Interviewer: The binder covers a surface of loops and short helices on a ferredoxin from Actinomycetes.

The target sequence is: MSRLQLMVDQDKCCGFGNCVLVAPGLFDLDDDRHLAYALEPEIGPGARGAVDRAMDGCPTDAISLAP

The starting design, a 94-residue minibinder, is: QKLKFFKGSSEEFRKKLRVNAKKAIKLLQEEIELVRDDGGPDEVAQKLISLYEELLKEFDDGPDPEEIWDKIQESNKKRNKYLKIFIKLFLKAQ

A model of the two together, with the target as the first chain:
Amino acid sequence: MSRLQLMVDQDKCCGFGNCVLVAPGLFDLDDDRHLAYALEPEIGPGARGAVDRAMDGCPTDAISLAP
Amino acid sequence: QKLKFFKGSSEEFRKKLRVNAKKAIKLLQEEIELVRDDGGPDEVAQKLISLYEELLKEFDDGPDPEEIWDKIQESNKKRNKYLKIFIKLFLKAQ
């Protein structure tokens, strides 16, 4: 079973904060730039639901999940 | 410049931003109901909701995408502080 790679494209991220609201254990916002970043770049299947919800709520589609 | 990744019209970009601001507001409203009001998390969540609502007003017809982006960044400076406070309070409540 492959681990999934969680990434935030900071060139796309507008800092809306939806991902942190939905999944505060997976994402944080940088205090200076206000851009999202993944707290844990590798995630297991149990976190998939939260990641999907964060991706759905991202207005600039900056969040990606890759095998 | 920062919007090169977005290939739709300004109107489509504003619509997408509006939809996602409404999702954030809805999530915060749901969190208030779950956290039972004792003054802390509810006050911070209400402030966050008001900041997202201000953004919704800025997404109205007129501004070009670069101007909208700047307004989002101005809001981020205020909102990020409250968002981090809310997350700390929300995590303690769980």
């Amino acid at each position: 079973m492959s681990r999934l790679q969680l990434m935030v494209d900071q060139d796309k991220c507008c800092g809306f904060g939806n991902c942190v609201l939905v999944a505060p254990g997976l994402f944080d916002l940088d205090d200076d730039r206000h851009l999202a970043y993944a707290l844990e770049p590798e995630i297991g299947p149990g976190a998939r639901g939260a990641v999907d919800r964060a991706m759905d709520g991202c207005p600039t589609d900056a969040i990606s999940l890759a095998p | 410049q920062k919007l090169k990744f977005f290939k739709g019209s300004s109107e489509e970009f504003r619509k997408k931003l509006r939809v996602n601001a409404k999702k954030a507001i809805k999530l915060l409203q749901e969190e208030i109901e779950l956290v039972r009001d004792d003054g802390g998390p509810d006050e911070v969540a209400q402030k966050l909701i008001s900041l997202y609502e201000e953004l919704l007003k800025e997404f109205d017809d007129g501004p070009d995408p670069e101007e909208i982006w700047d307004k989002i960044q101005e809001s981020n400076k205020k909102r990020n502080k409250y968002l981090k406070i809310f997350i700390k309070l929300f995590l303690k409540a769980q």

How do they meet?

Designer: The binder's three helices surround target F16 and reach its neighbours C14, L21 and P59, while binder lysines pair with target D28, D31, D56 and D61. All structures and outcomes here are computed predictions, with no measurement to confirm them. Each round is compared with the reference, the best design so far.

Interviewer: Would K23H with N80Q likely compromise the binder's hold?

Designer: Unlikely; the predicted hold stays about the same. H23 gives up the lysine's salt bridge and hydrogen bond to target D56. Q80 trades a hydrogen bond to the target backbone at D30 for bonds at G15 and H34. Neither substitution is kept.

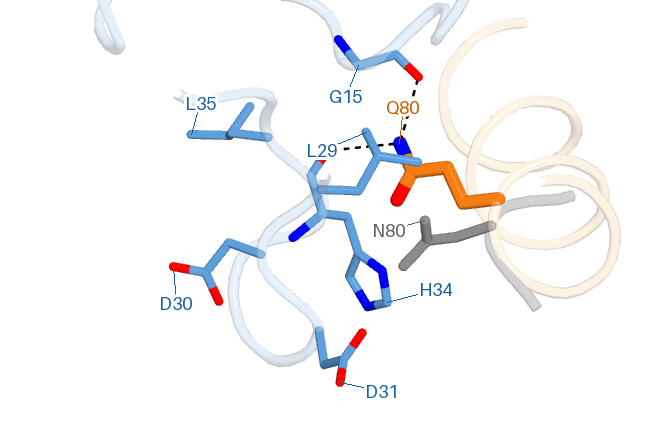
N80Q is shown with the old side chain gray, the new one orange, and target residues including G15, D30 and H34 blue. In every panel, a dashed line is a polar contact in that particular model; the text goes by what most predictions agree on, which may be fewer bonds.

Interviewer: Does binding rise after K2S and F86W?

Designer: No, predicted binding stays flat. Binder position 2 only grazes target D11 either way, and the larger W86 rests on target L21 as the phenylalanine does. The reference stands.

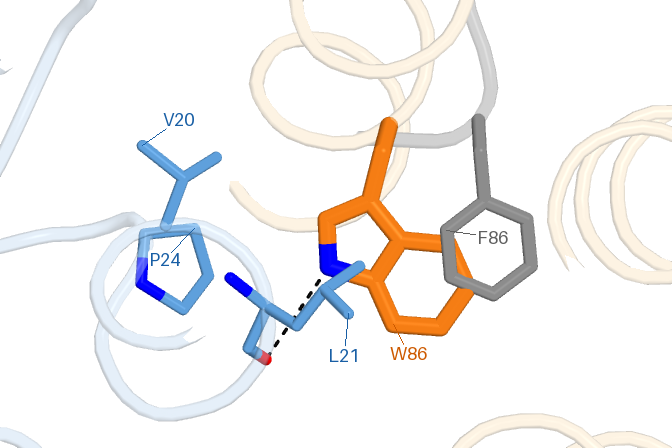
F86W is shown beside target V20, L21 and P24.

Interviewer: For A24T with K84E, which way does binding move?

Designer: Downward: predicted binding deteriorates, and the variant, which cannot be placed reliably, is dropped. In the reference, A24 brushes target N18 and L21, while K84 forms salt bridges with target D28 and D31. Glutamate would plausibly repel those acids, though T24 may contribute.

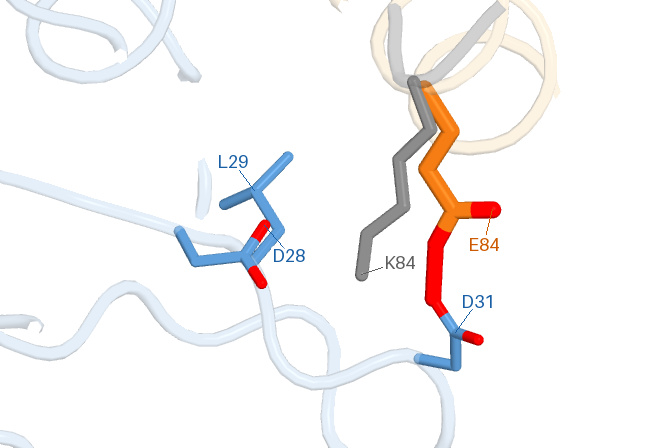
K84E is shown with target D28, L29 and D31.

Interviewer: What do Y52F, F59W, Q73Y and L83V do to affinity?

Designer: They reduce predicted affinity sharply, leaving no dependable binding geometry. In the reference, which stays, Y52 and F59 touch target F16, Q73 bonds to the backbone of target C14, and L83 covers target G17, V20, L21 and L29. Larger rings may crowd the site while valine underfills it, but the effects cannot be separated.

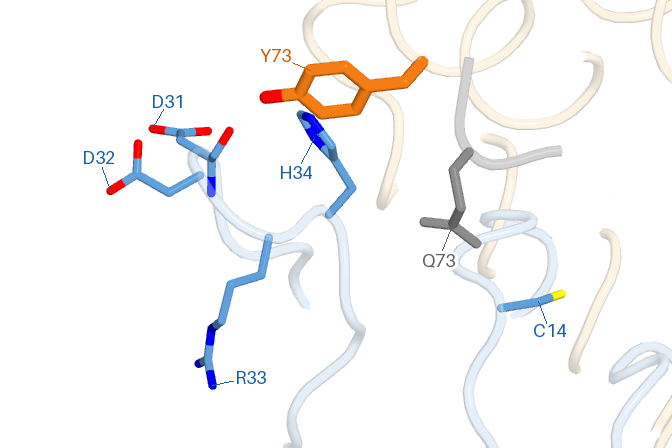
Q73Y is overlaid on the earlier design's pose near target C14, R33 and H34.

Interviewer: Would L27E and L28F likely weaken the hold?

Designer: Unlikely; the modelled hold is similar, and neither is adopted. E27 largely gives up the leucine's contact with target L21 and V22, while F28 still meets L21. This suggests some tolerance along this stretch of the binder's first helix.

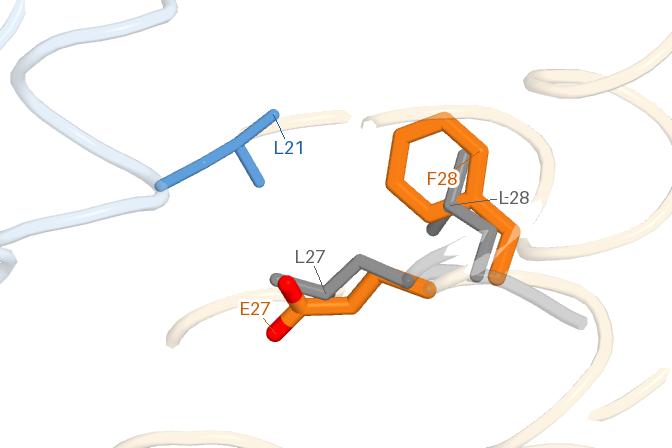
L27E and L28F are shown by target L21, with the old binder laid onto the new pose.

Interviewer: Does binding rise with F5K and L91R?

Designer: No, it is predicted to stay level, so the reference holds. K5 exchanges the ring's packing against target K12 and T60 for a salt bridge with target D11. R91 makes fuller contact with target P24 than the leucine does.

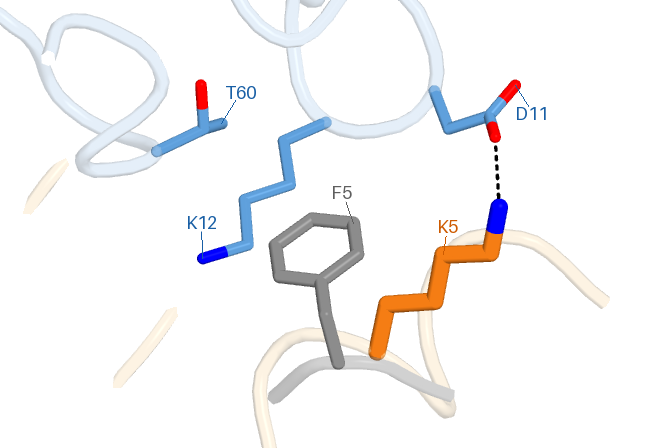
F5K is shown with target D11, K12 and T60.

Interviewer: In which direction do N20D and L83M take binding?

Designer: Neither way, by prediction, and they are left behind. D20 still touches target F16, G57 and P59 but loses a backbone hydrogen bond to target N18. M83 retains target G17, L21 and L29 while releasing V20, so a flexible hydrophobic chain seems an adequate stand-in for leucine.

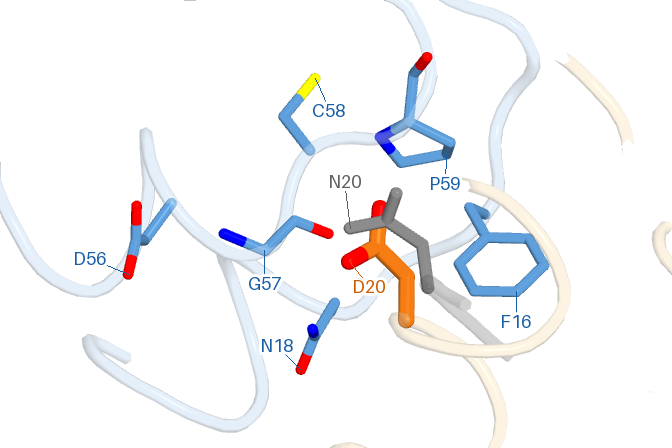
N20D is shown among target F16, N18, G57 and P59.

Interviewer: What does F5K do to affinity when paired with I72M?

Designer: The pair leaves expected affinity about where it is and is not kept. This time K5 leaves target K12 and T60 and only skims D11. M72 lies against target C14 and F16, preserving the isoleucine's nonpolar contact.

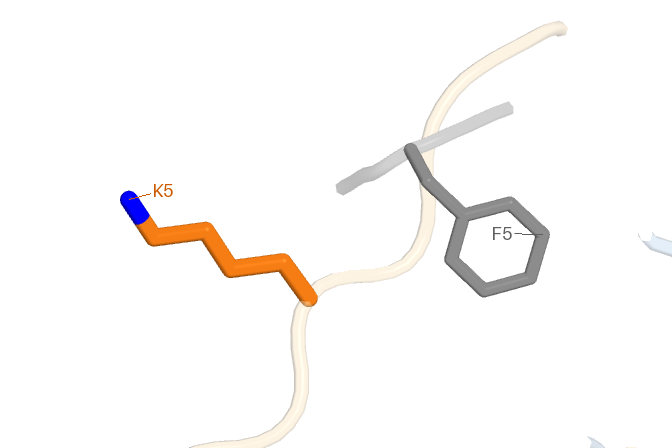
F5K is shown with the old binder laid onto the new pose and no target residue near enough to draw.

Interviewer: Would F59H and L83N likely compromise the hold?

Designer: Yes, severely in the prediction, with no trustworthy placement of the binder. In the reference, F59 meets target F16, and L83 sits against target V20, L21 and L29. More polar side chains probably suit these greasy surfaces poorly, though either substitution could dominate. Both are discarded.

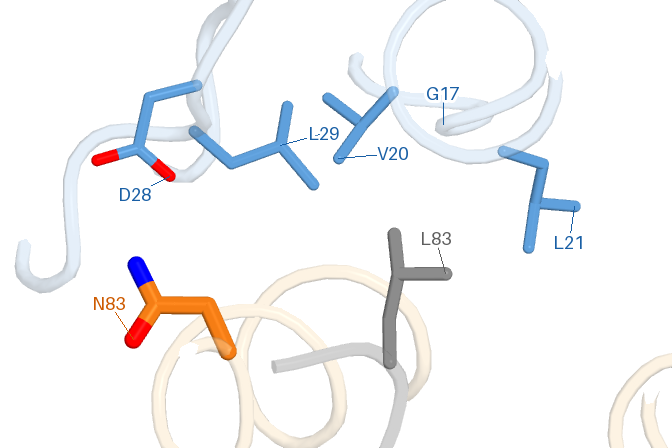
L83N is overlaid on the earlier design's pose beside target V20, L21 and L29.

Interviewer: Is binding stronger after F5M and I87V?

Designer: No, computed binding stays flat. M5 touches target D11 and K12 in place of K12 and T60. The shorter V87 keeps target P24 but no longer reaches V20 or L21. The starting design remains the reference.

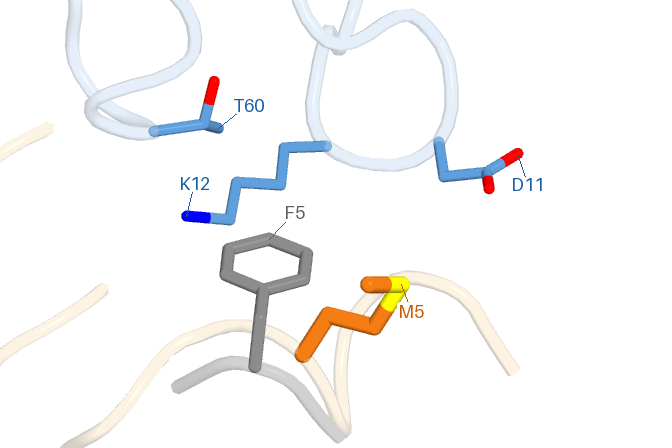
F5M is shown near target D11, K12 and T60.

Interviewer: For K23Y with Y52F, what is the direction of any change?

Designer: There is no clear predicted change, and neither is retained. Y23 replaces the salt bridge to target D56 with packing against target V22 and G57. F52 still touches target F16 but, lacking a hydroxyl, loses the bond to its backbone. A gain and a loss might cancel here.

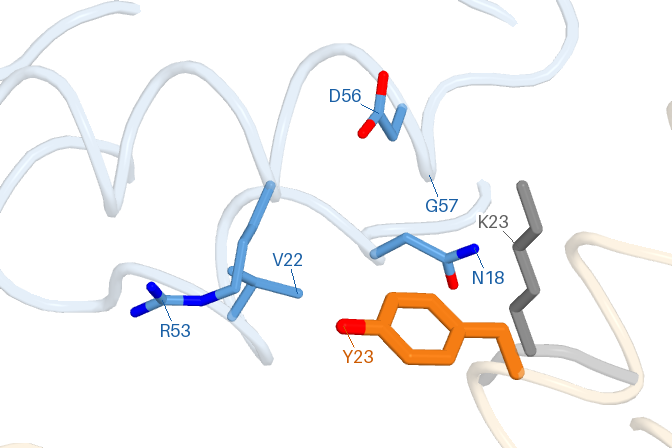
K23Y is shown with target V22, D56 and G57.

Interviewer: What do K4F, N20A, A24K and L83I do to affinity?

Designer: They raise predicted affinity, and this variant becomes the reference. Where alanine hardly reaches the target, K24 lies along target F16, N18 and L21 and hydrogen-bonds to N18. A20 keeps target F16 and P59 but releases G57 and N18, perhaps making room for the lysine. I83 covers the same target residues as leucine, and position 4 has no lasting contact before or after. K24 is a plausible contributor, but this round does not isolate it.

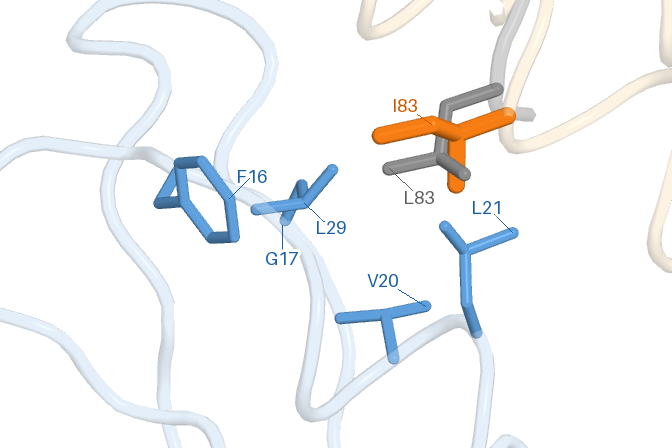
L83I is shown against target G17, V20, L21 and L29.

Interviewer: Would K23F and E31L likely loosen the hold?

Designer: Unlikely; the hold is predicted to tighten greatly, and both enter the reference. F23 exchanges the salt bridge to target D56 for broad contact with target N18, V22, R53, D56 and G57. L31 just brushes target L21, where the glutamate has no stable contact. Burial of the ring may explain the gain, but the earlier tyrosine, with different companions, brings none, so context or L31 may matter too.

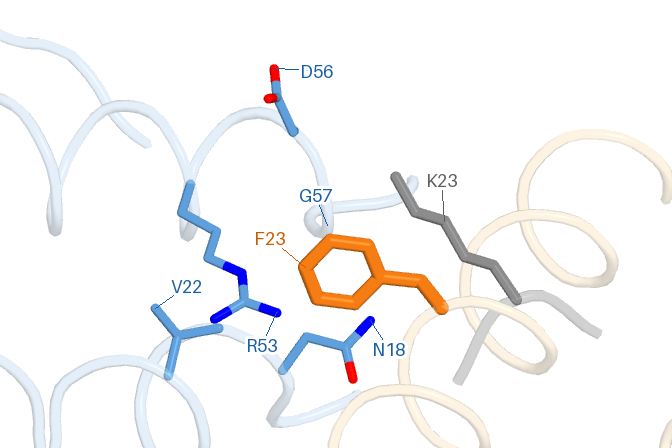
K23F is shown among target N18, V22, R53, D56 and G57.

Interviewer: Does binding rise after P65K and Q73M?

Designer: Yes, predicted binding rises, and both carry forward. Binder position 65 has no persistent target contact either way. M73 touches target C14, as the glutamine does, and binder I72 picks up contact there too. A nonpolar chain may suit that cysteine, and replacing proline may affect the binder's third helix, but the contacts do not settle the cause.

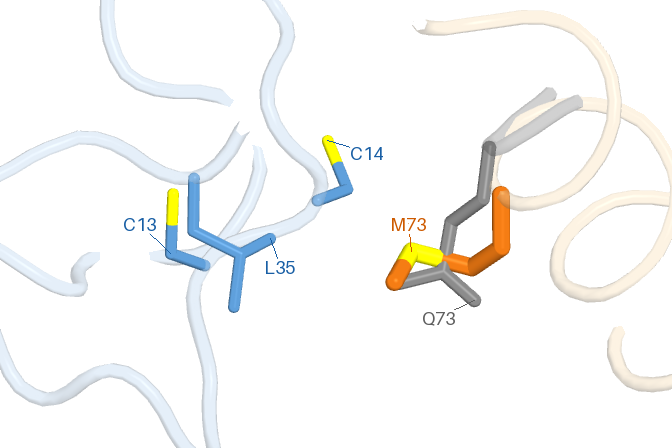
Q73M is shown beside target C13, C14 and L35.

Interviewer: Which way does binding go with L3P and F6L?

Designer: Downward: modelled binding deteriorates, so the reference stays. Neither original loop residue holds the target steadily; afterwards P3 merely grazes target D11 and L6 stays out of contact. The contacts do not explain the decline.

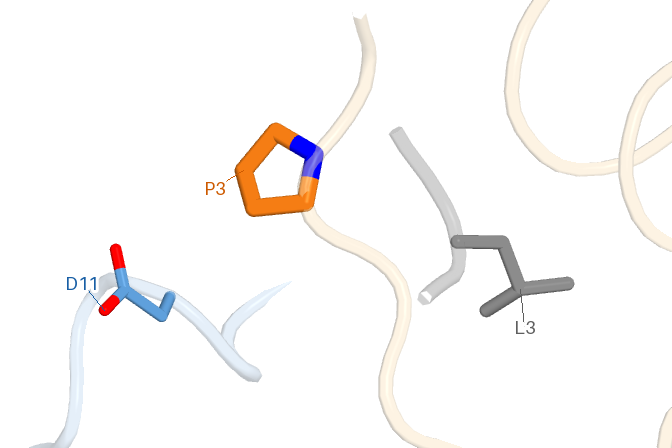
L3P is shown near target D11, with the old binder laid onto the new pose.

Interviewer: What happens to affinity with E30D, W69M, N76H and I83Y?

Designer: Predicted affinity falls steeply, no reliable complex emerges, and the set is dropped. In the reference, E30 pairs with target R53, W69 touches target C14, N76 bonds to that cysteine's backbone, and I83 meets target L21 and L29. Aspartate may fall short, and histidine or tyrosine may be too bulky, but no single substitution can be blamed.

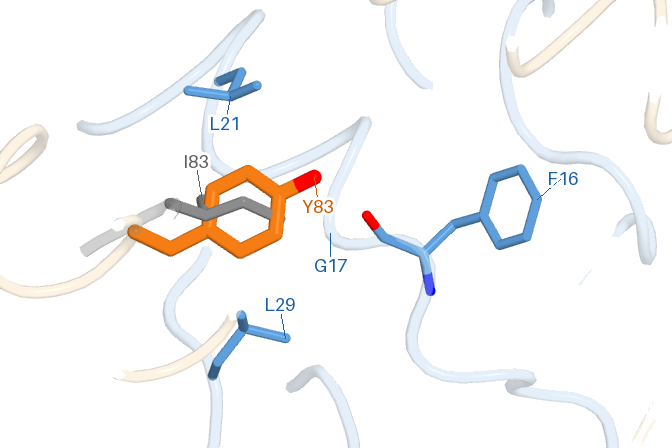
I83Y is shown with target F16, G17, L21 and L29.

Interviewer: Would Q1N and L17M likely compromise the hold?

Designer: Yes, the expected hold is much weaker, and neither is kept. N1 loses the glutamine's hydrogen bonds to the target backbone at Q10 and D11. M17 retains target P59 and adds F16, but binder K16 loses its salt bridge to target D61, and binder F23 leaves target R53. The shorter amide may not reach, or methionine may nudge the first helix.

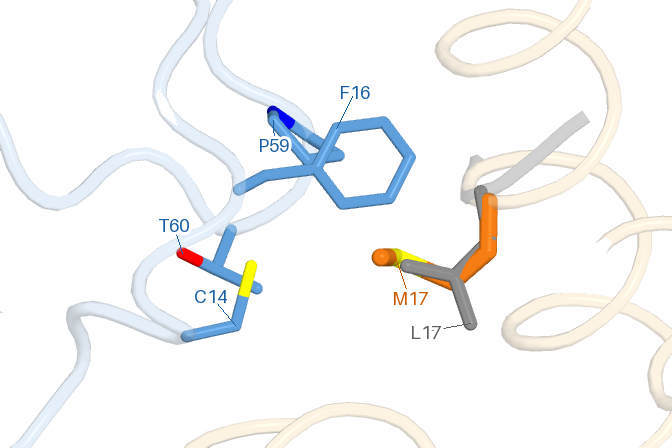
L17M is shown near target C14, F16, P59 and T60.

Interviewer: Does binding rise after L17E, A20S, L55I and I87L?

Designer: No, predicted binding falls a long way, and the binder shifts position. E17 and S20 touch target F16 but lose P59, although S20 hydrogen-bonds to target N18. I55 loses a faint contact with target F16, while L87 keeps the isoleucine's partners. Polar groups beside the nonpolar target P59 may be responsible, though this round cannot establish that.

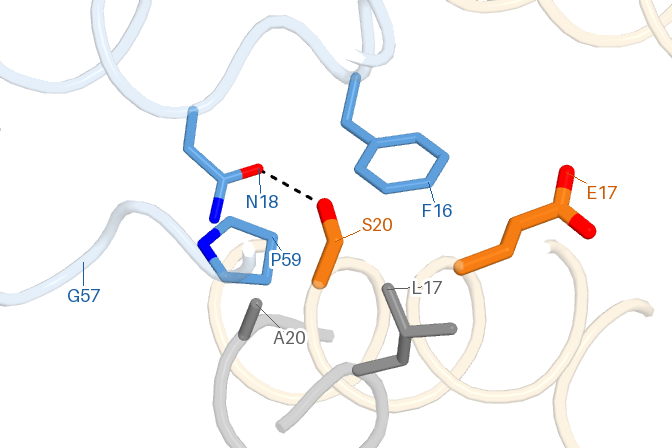
A20S and L17E are shown with target F16, N18, G57 and P59.

Interviewer: Which design comes out best overall?

Designer: The one carrying K4F, N20A, K23F, A24K, E31L, P65K, Q73M and L83I. It is predicted to bind far better than the start, with a confidently modelled interface.

Its sequence is: QKLFFFKGSSEEFRKKLRVAAKFKIKLLQELIELVRDDGGPDEVAQKLISLYEELLKEFDDGPDKEEIWDKIMESNKKRNKYIKIFIKLFLKAQ

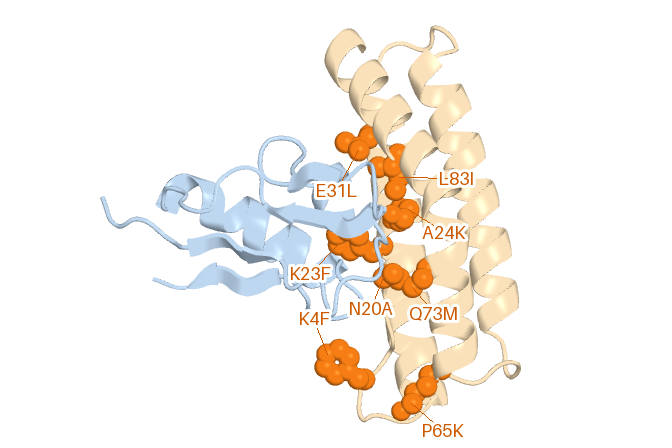
The final complex shows the target in pale blue, the binder in pale orange, and side chains that differ from the start as orange spheres.

Interviewer: What does this target want from a binder?

Designer: The predictions favor a largely nonpolar centre. Binder L17 and A20 cover target P59; binder A20, A21 and Y52 surround target F16; and binder W69, I72 and M73 meet target C14. Against target L21 and L29, binder position 83 accommodates leucine, isoleucine or methionine. The improved designs also lay the binder's F23 ring between target V22 and G57 and extend its long K24 to target N18, although each arrives with other substitutions.

Around that centre, the favored design matches charges: binder K84 with target D28 and D31, binder K16 with target D61, and binder E30 with target R53. The binder's Q1, N76 and N80 hydrogen-bond to the target backbone.

Judging from combined substitutions, the predictions disfavor an acid at binder position 84 or 17, valine, asparagine or tyrosine at 83, and histidine or tryptophan at 59. Binder position 5 tolerates variety, but even mild-looking pairs such as Q1N with L17M can carry a large predicted cost.